# Side-chain edits in a minibinder against chorismate mutase

The target was an actinomycete chorismate mutase, or possibly one domain of it. Its site combined a helical surface, bearing both nonpolar and charged side chains, with arginine-rich loops.

Target sequence: MADVLDKTGARTDEAADVITGARERIDALDDRIIGLVQERMAVSAVVQDARIASGGRRVNLSREMEILGHYRGALGKPGTSLAMTLLELCRGRI

Starting binder, 92 residues: SLSFNEIIEKLKKAIEILDKILLEEFGFYFGYYNDIDDDGYSEDKIEKMLKGILITYHARRYYKAMVERGDDSPMVIDDALYILDAYKKFMQ

Structure prediction before any mutation:
């Protein structure tokens, strides 16, 4: 009992069980999110390579505007920040 | 044509001006994801905000590459000039 309460911060066994189960689901969701981000990085690299090979620029502000708008539309202001981080992960090194 | 150092100075000035605009007009600054509610913003105002964010972010990227690494490669210079052109249009 004390170990479960310490790990969850819950004050009852019932609450501790709910939190433990929810945490398992969150961990699984986080694995899926990380995998999708890694896939996005790989796909973005293909797009970037094709654009550069054609003589295009590394930066496409119009496309990045669309992406920021999409994430903000779905998730609000935190979505803008998330999209900026995703773009950072998916941009090649300068 | 602009020299390497002239591009650096133009990027620095653009970043300073854009940081002020983003904070004062939009309540946004990097690293703190503003608590300012933008639900009342028009579509045009949101578009301007997002463009300002992107131009500022990229201006910092190239400023850092040029100042910290001394990167004067043609690709970096061309990208920096592209960002400065976007800044000029944003300020119009």
């Amino acid at each position: 009992m004390a170990d479960v309460l310490d790990k969850t911060g819950a004050r009852t066994d019932e609450a501790a069980d709910v939190i433990t189960g929810a945490r398992e689901r969150i961990d699984a969701l986080d694995d899926r999110i990380i995998g999708l981000v890694q896939e996005r990085m790989a796909v973005s690299a293909v797009v970037q390579d094709a654009r550069i090979a054609s003589g295009g620029r590394r930066v496409n502000l119009s496309r990045e505007m669309e992406i920021l708008g999409h994430y903000r539309g779905a998730l609000g202001k935190p979505g803008t920040s998330l999209a900026m981080t995703l773009l950072e992960l998916c941009r090649g090194r300068i | 044509s602009l020299s390497f150092n002239e591009i650096i100075e133009k990027l620095k000035k653009a970043i300073e001006i854009l940081d002020k605009i983003l904070l004062e007009e939009f309540g946004f600054y990097f690293g703190y994801y503003n608590d300012i509610d933008d639900d009342g913003y028009s579509e045009d105002k949101i578009e301007k905000m997002l463009k300002g964010i992107l131009i500022t972010y990229h201006a910092r990227r190239y400023y850092k590459a040029m100042v910290e690494r001394g990167d004067d490669s043609p690709m970096v210079i061309d990208d920096a000039l592209y960002i400065l052109d976007a800044y000029k249009k944003f300020m119009q």

Every structure and outcome here was computed, and no binding was measured. In the starting complex, the binder's second helix lay across target Met65, Leu68 and Met84, its third helix met the loop around target Val59, and one of its loops reached target Lys77. Each design was made from, and compared with, the best so far, called the incumbent.

Design 1. With I46V, the binder was predicted to hold the target about as firmly. Binder Ile46, in the second helix, rested against target Arg72, and the shorter valine did too, suggesting that the extra carbon mattered little. The starting binder remained the incumbent.

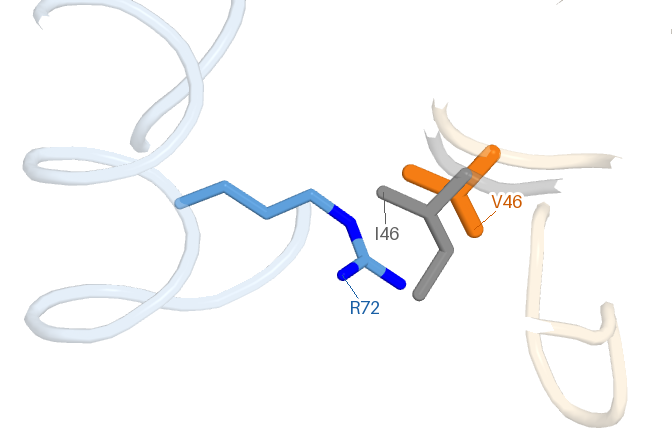
I46V beside target Arg72, with the old side chain gray, the new one orange and target residues blue. Throughout, dashed lines are the polar contacts of just the one model drawn; only those that persist from model to model count as bonds in the text.

Design 2. When Y33D and L54F were modeled, the complex was destabilized. Binder Tyr33 had touched target Ser81, while binder Leu54 had nestled among target Glu64, Met65, Leu68 and Met84. The edited binder could not be placed reliably, so crowding by the larger phenylalanine was only a possible explanation. Both edits were dropped.

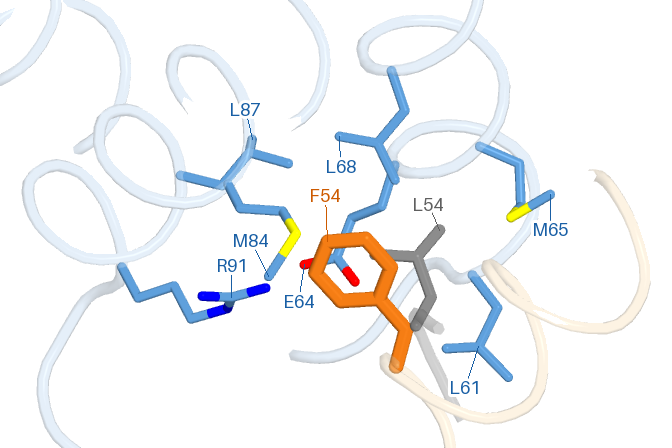
L54F among target Leu61, Glu64, Met65, Leu68, Met84, Leu87 and Arg91.

Design 3. The modeled complex suggested that I46D loosened binding. Binder Asp46 formed a salt bridge with target Arg72, where isoleucine and valine had offered nonpolar contact. Arginine has a hydrocarbon stem as well as a charged tip, and covering the stem may have been worth more here than pairing the charge. Isoleucine stayed.

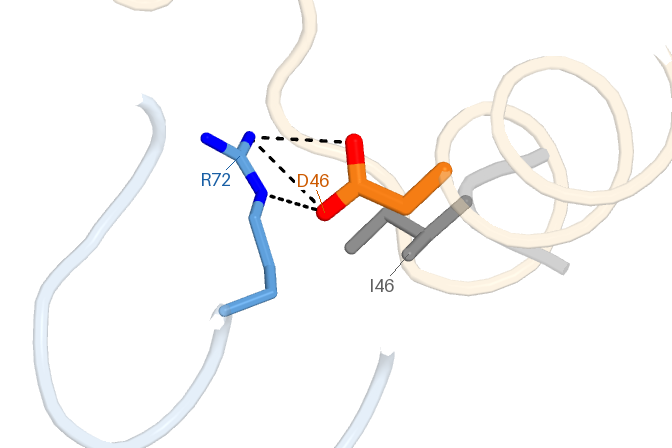
I46D beside target Arg72.

Design 4. With K51M, the binder was predicted to grip more firmly. Binder Lys51, in the second helix, had touched only target Met65, whereas methionine also reached target Leu61. A flexible, uncharged side chain probably suited this greasy patch better. This design became the incumbent.

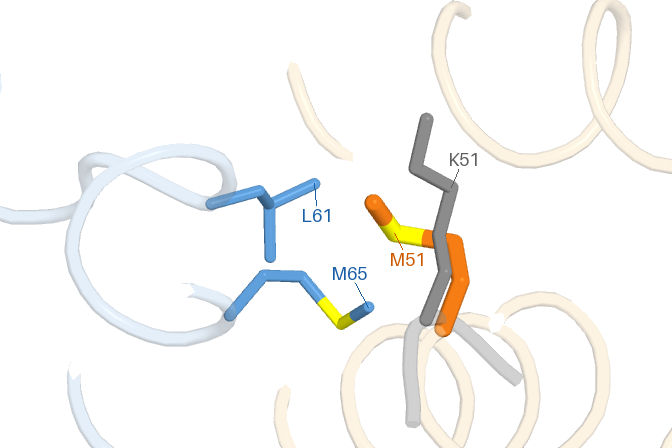
K51M with target Leu61 and Met65.

Design 5. When L50H and M75S were modeled, the complex was stabilized. Binder His50 kept leucine's contacts with target Met65 and Leu68, reached Arg72 and hydrogen-bonded to Thr80. In the third helix, binder Ser75 gave up methionine's contacts with target Ile52 and Arg58. Histidine's ability both to pack and to hydrogen-bond may have helped, but neither edit was tested alone. Both were carried forward.

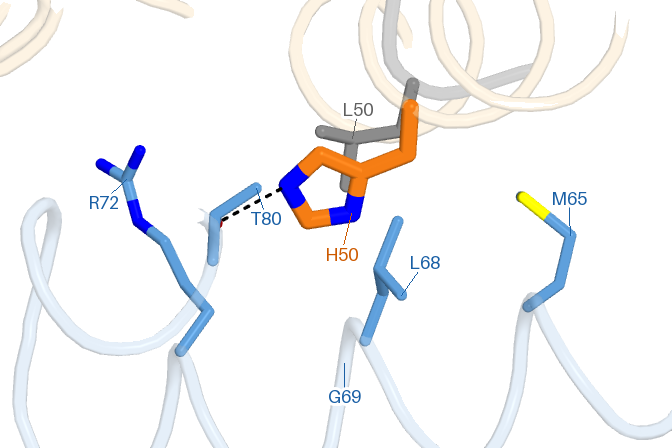
L50H with target Met65, Leu68, Gly69, Arg72 and Thr80.

Design 6. The model suggested that H50N and Y62L loosened binding. Binder Asn50 still touched target Met65 and Leu68 but no longer reached Arg72 or Thr80. Binder Leu62 lost tyrosine's hold on target Val59 and Ile94, and binder Arg69 lost its hydrogen bond to the Ile94 backbone. Either smaller side chain could have been responsible, and neither was kept.

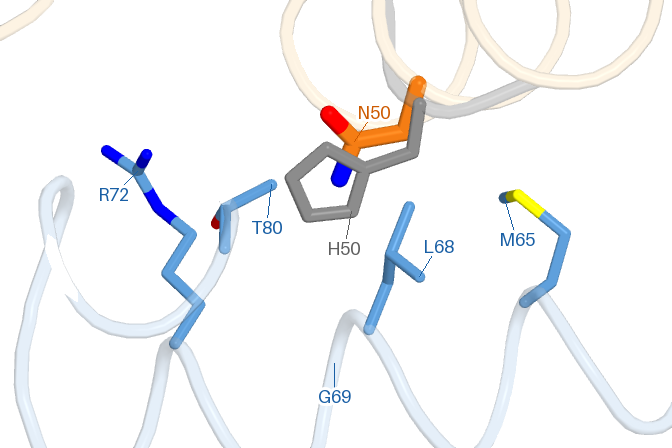
H50N with target Met65, Leu68, Gly69, Arg72 and Thr80.

Design 7. With L54Q and D78E, the binder was expected to hold less firmly. Binder Gln54 hydrogen-bonded to target Glu64 and still touched Leu68, but left Met65 and Met84. Binder Glu78 touched target Arg57 without aspartate's salt bridge. A polar amide plausibly fitted poorly between methionines, though the two effects could not be separated. The incumbent stood.

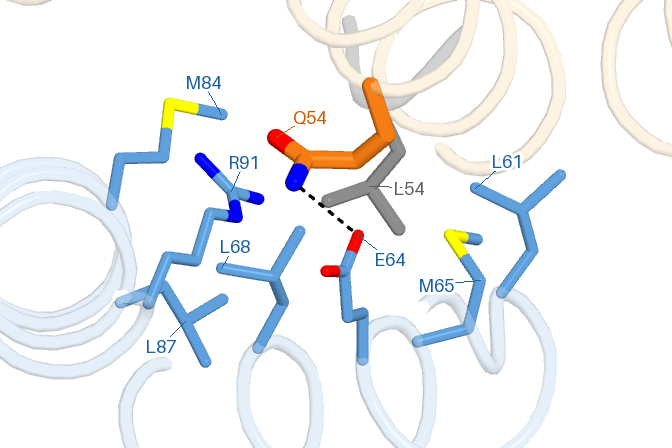
L54Q among target residues including Glu64, Met65, Leu68 and Met84.

Design 8. When R61I was modeled, the complex was essentially unaffected. Binder Ile61 preserved contact with target Arg91 and Ile94 while removing a positive charge close to Arg91. That apparent repulsion may have cost little, and the edit was not adopted.

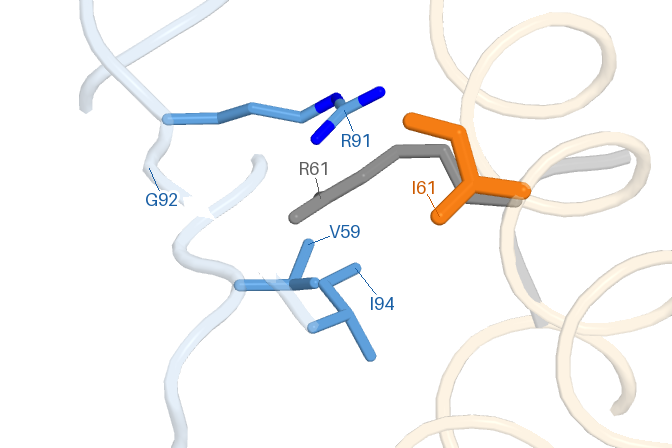
R61I with target Val59, Arg91, Gly92 and Ile94.

Design 9. The modeled complex suggested that Y33D and D78N left binding about the same. Binder Asp33 lost the contact that tyrosine by then made with target Lys77, and binder Asn78 only grazed target Arg57, losing the salt bridge. Neither interaction seemed essential, which pointed to L54F as the likelier problem in design 2. Neither edit was retained.

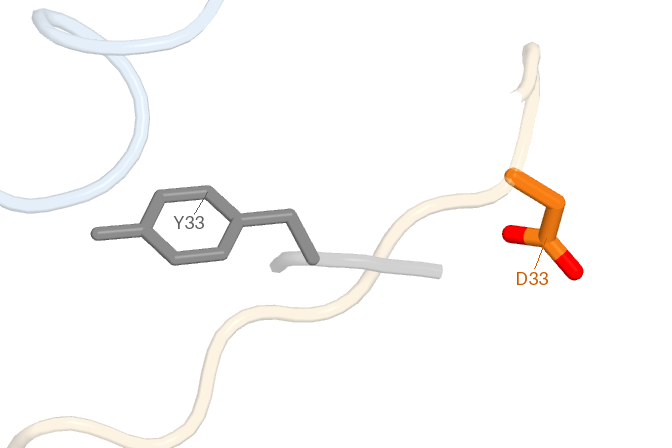
Y33D, with the old binder laid onto the new pose and no target residue near enough to draw.

Design 10. With Y57W, the binder was predicted to hold about as firmly. Binder Trp57 kept tyrosine's contacts with target Met84, Glu88 and Arg91 and added Leu87, but binder Leu54 lost touch with target Met84. The larger ring perhaps traded one contact for another, and tyrosine stayed.

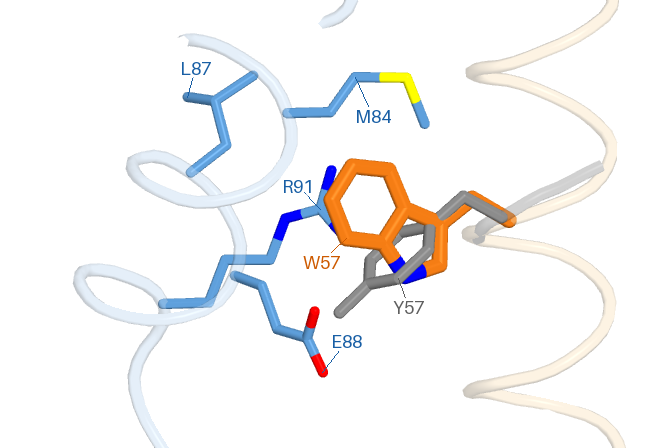
Y57W with target Met84, Leu87, Glu88 and Arg91.

Design 11. When Y62I and A86Y were modeled, the complex became less stable. Binder Ile62, like leucine earlier, made no lasting contact with target Val59 or Ile94. Binder Tyr86 settled against target Leu61, which alanine had only brushed, while binder Met51 lost that contact. Both edits were discarded. Position 62 seemed to need tyrosine's reach, although it had not been edited alone.

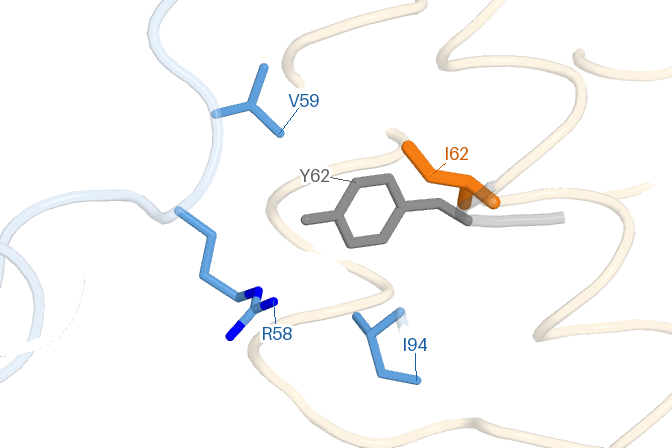
Y62I with target Arg58, Val59 and Ile94.

Design 12. The model suggested that K48R and D71N tightened binding. Binder position 48 had no stable target contact with either side chain, and binder Asn71, in a loop, just brushed target Ile94, which aspartate had not engaged. These contacts did not explain the gain. Both edits entered the incumbent.

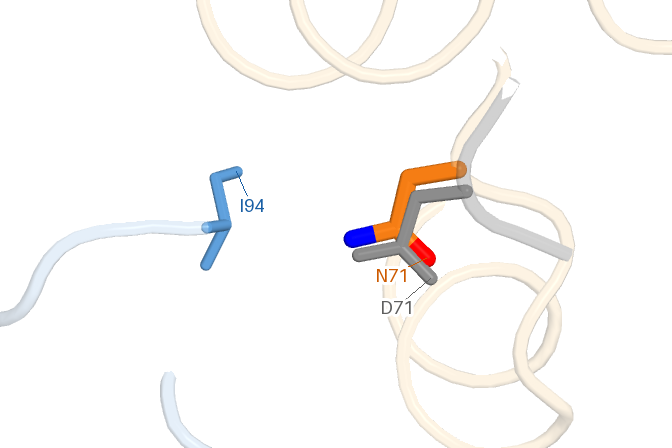
D71N near target Ile94.

Design 13. With H50Q, the binder's predicted hold weakened. Binder Gln50 kept the hydrogen bond to target Thr80 and the contacts with Met65 and Leu68, but lost Arg72. Binder Leu54 and Tyr57 also came away from target Met84. The hydrogen bond alone thus seemed insufficient, and histidine's flat ring may have seated the helix better. Histidine stayed.

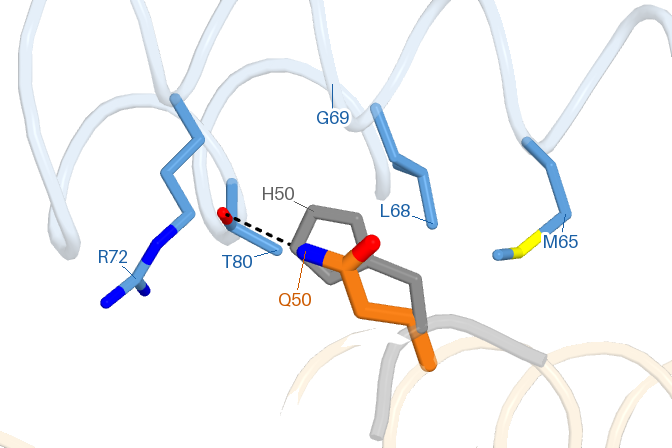
H50Q with target Met65, Leu68, Gly69, Arg72 and Thr80.

Design 14. When F26Y and H58D were modeled, the complex was destabilized. Binder position 26, in the first helix, stayed off the interface. Binder His58 had hydrogen-bonded to target Glu64 and Arg91. Aspartate still touched target Val59, but lost those bonds and put a negative charge beside Glu64. That made H58D the likelier cause, and the pair was dropped.

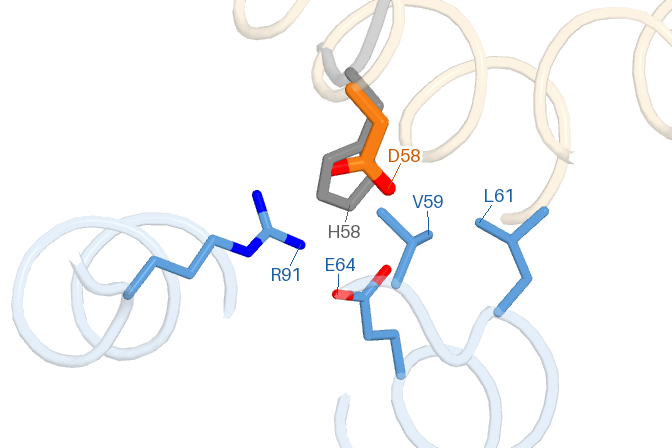
H58D with target Val59, Leu61, Glu64 and Arg91.

Design 15. The modeled complex suggested that K13E did not appreciably change binding. Neither side chain at this position in the binder's first helix engaged the target, which probably explained why reversing the charge mattered so little. The incumbent remained.

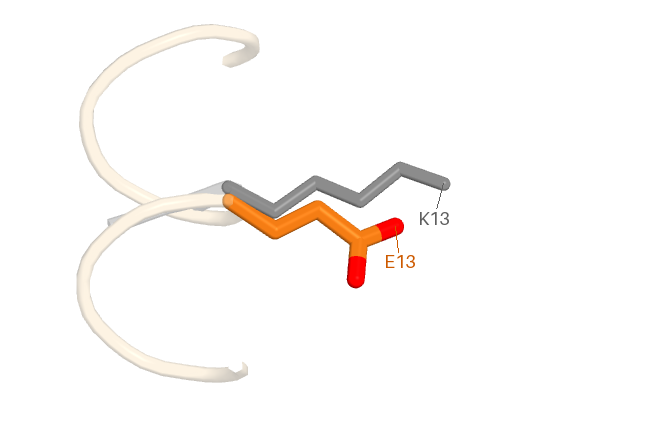
K13E, with no target residue near enough to draw.

Design 16. With I36L, the binder was expected to hold about as firmly. Binder Ile36, in a loop, had grazed target Lys77, and Leu36 made a backbone hydrogen bond to it. Such a bond requires no particular side chain, and the edit was not kept.

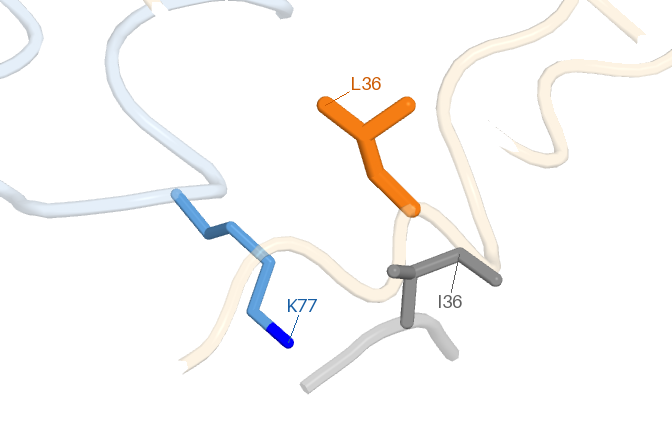
I36L beside target Lys77, with the old binder laid onto the new pose.

Design 17. When Y32M was modeled, the complex was about as stable as before. Neither tyrosine nor methionine at this binder loop position made persistent contact with the target, so tyrosine was left in place.

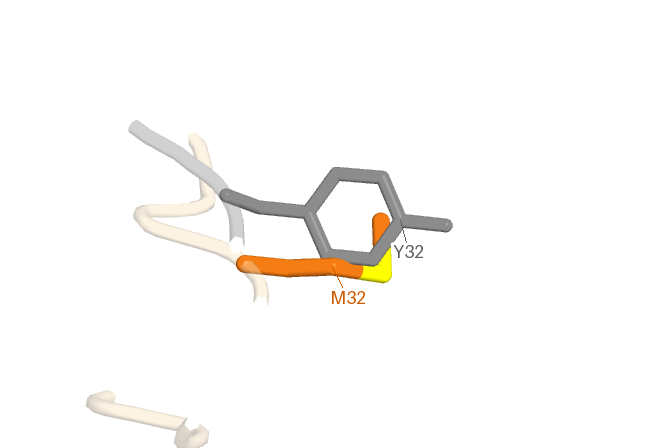
Y32M, with no target residue within drawing range.

Design 18. The model suggested that M49Y and Y57N made little difference to binding. Binder Tyr49 lost methionine's faint contact with target Arg72, and binder Asn57 left target Met84 and Glu88, only skimming Arg91. Binder His50 also lost target Arg72 and Thr80, so those contacts seemed dispensable here. New contacts from binder Asp78 and Asp79 to target Arg57 and Arg58 may have compensated. The incumbent stood.

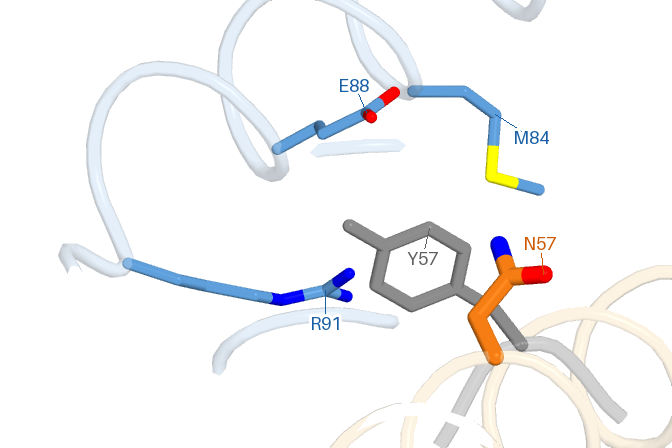
Y57N with target Met84, Glu88 and Arg91.

Design 19. With Y29T, the binder was predicted to hold more firmly. Neither residue at this loop position steadily touched the target. Farther along, however, binder Asn34 gained a hydrogen bond to target Ser81, and binder Asp37 and Asp39 gained salt bridges to target Lys77, while binder Tyr57 left target Glu88. Threonine may have let the loop settle differently, and the edit was kept.

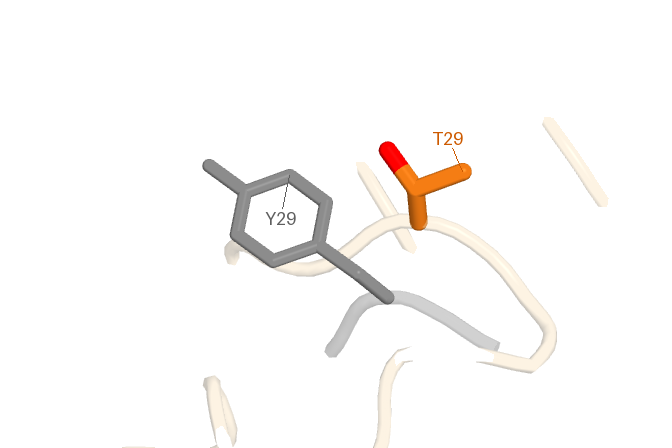
Y29T, with no target residue close enough to show.

Design 19 was the best overall, carrying Y29T, K48R, L50H, K51M, D71N and M75S. It was predicted to bind far better than the starting binder, and its interface was modeled with confidence.

Final binder: SLSFNEIIEKLKKAIEILDKILLEEFGFTFGYYNDIDDDGYSEDKIERMHMGILITYHARRYYKAMVERGNDSPSVIDDALYILDAYKKFMQ

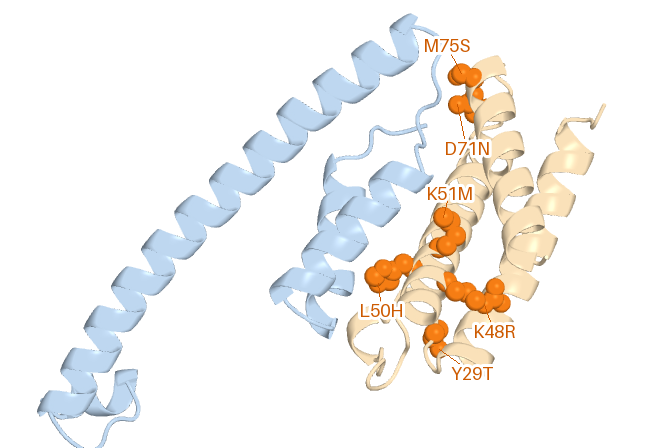
The final complex, with the target pale blue, the binder pale orange and side chains that differ from the start as orange spheres.

For this target, the predictions favored a largely nonpolar helix face: binder Met51 against target Leu61 and Met65, binder Leu54 among target Met65, Leu68 and Met84, and isoleucine or valine at binder position 46 against target Arg72. They preferred histidine to glutamine at binder position 50. They also favored binder His58 between target Glu64 and Arg91, and binder Tyr62 against target Val59 and Ile94, although the evidence for positions 54, 58 and 62 came only from paired edits. Threonine was favored at binder position 29, possibly because it helped the acidic loop meet target Lys77, while binder positions 33, 57, 61 and 78 tolerated change.

The predictions argued against aspartate at binder position 46 and, less certainly, against aspartate at 58, asparagine at 50, a bulky or polar residue at 54, and a shorter aliphatic side chain at 62. On the central helix, they generally favored keeping close packing over trading it for a new salt bridge or hydrogen bond.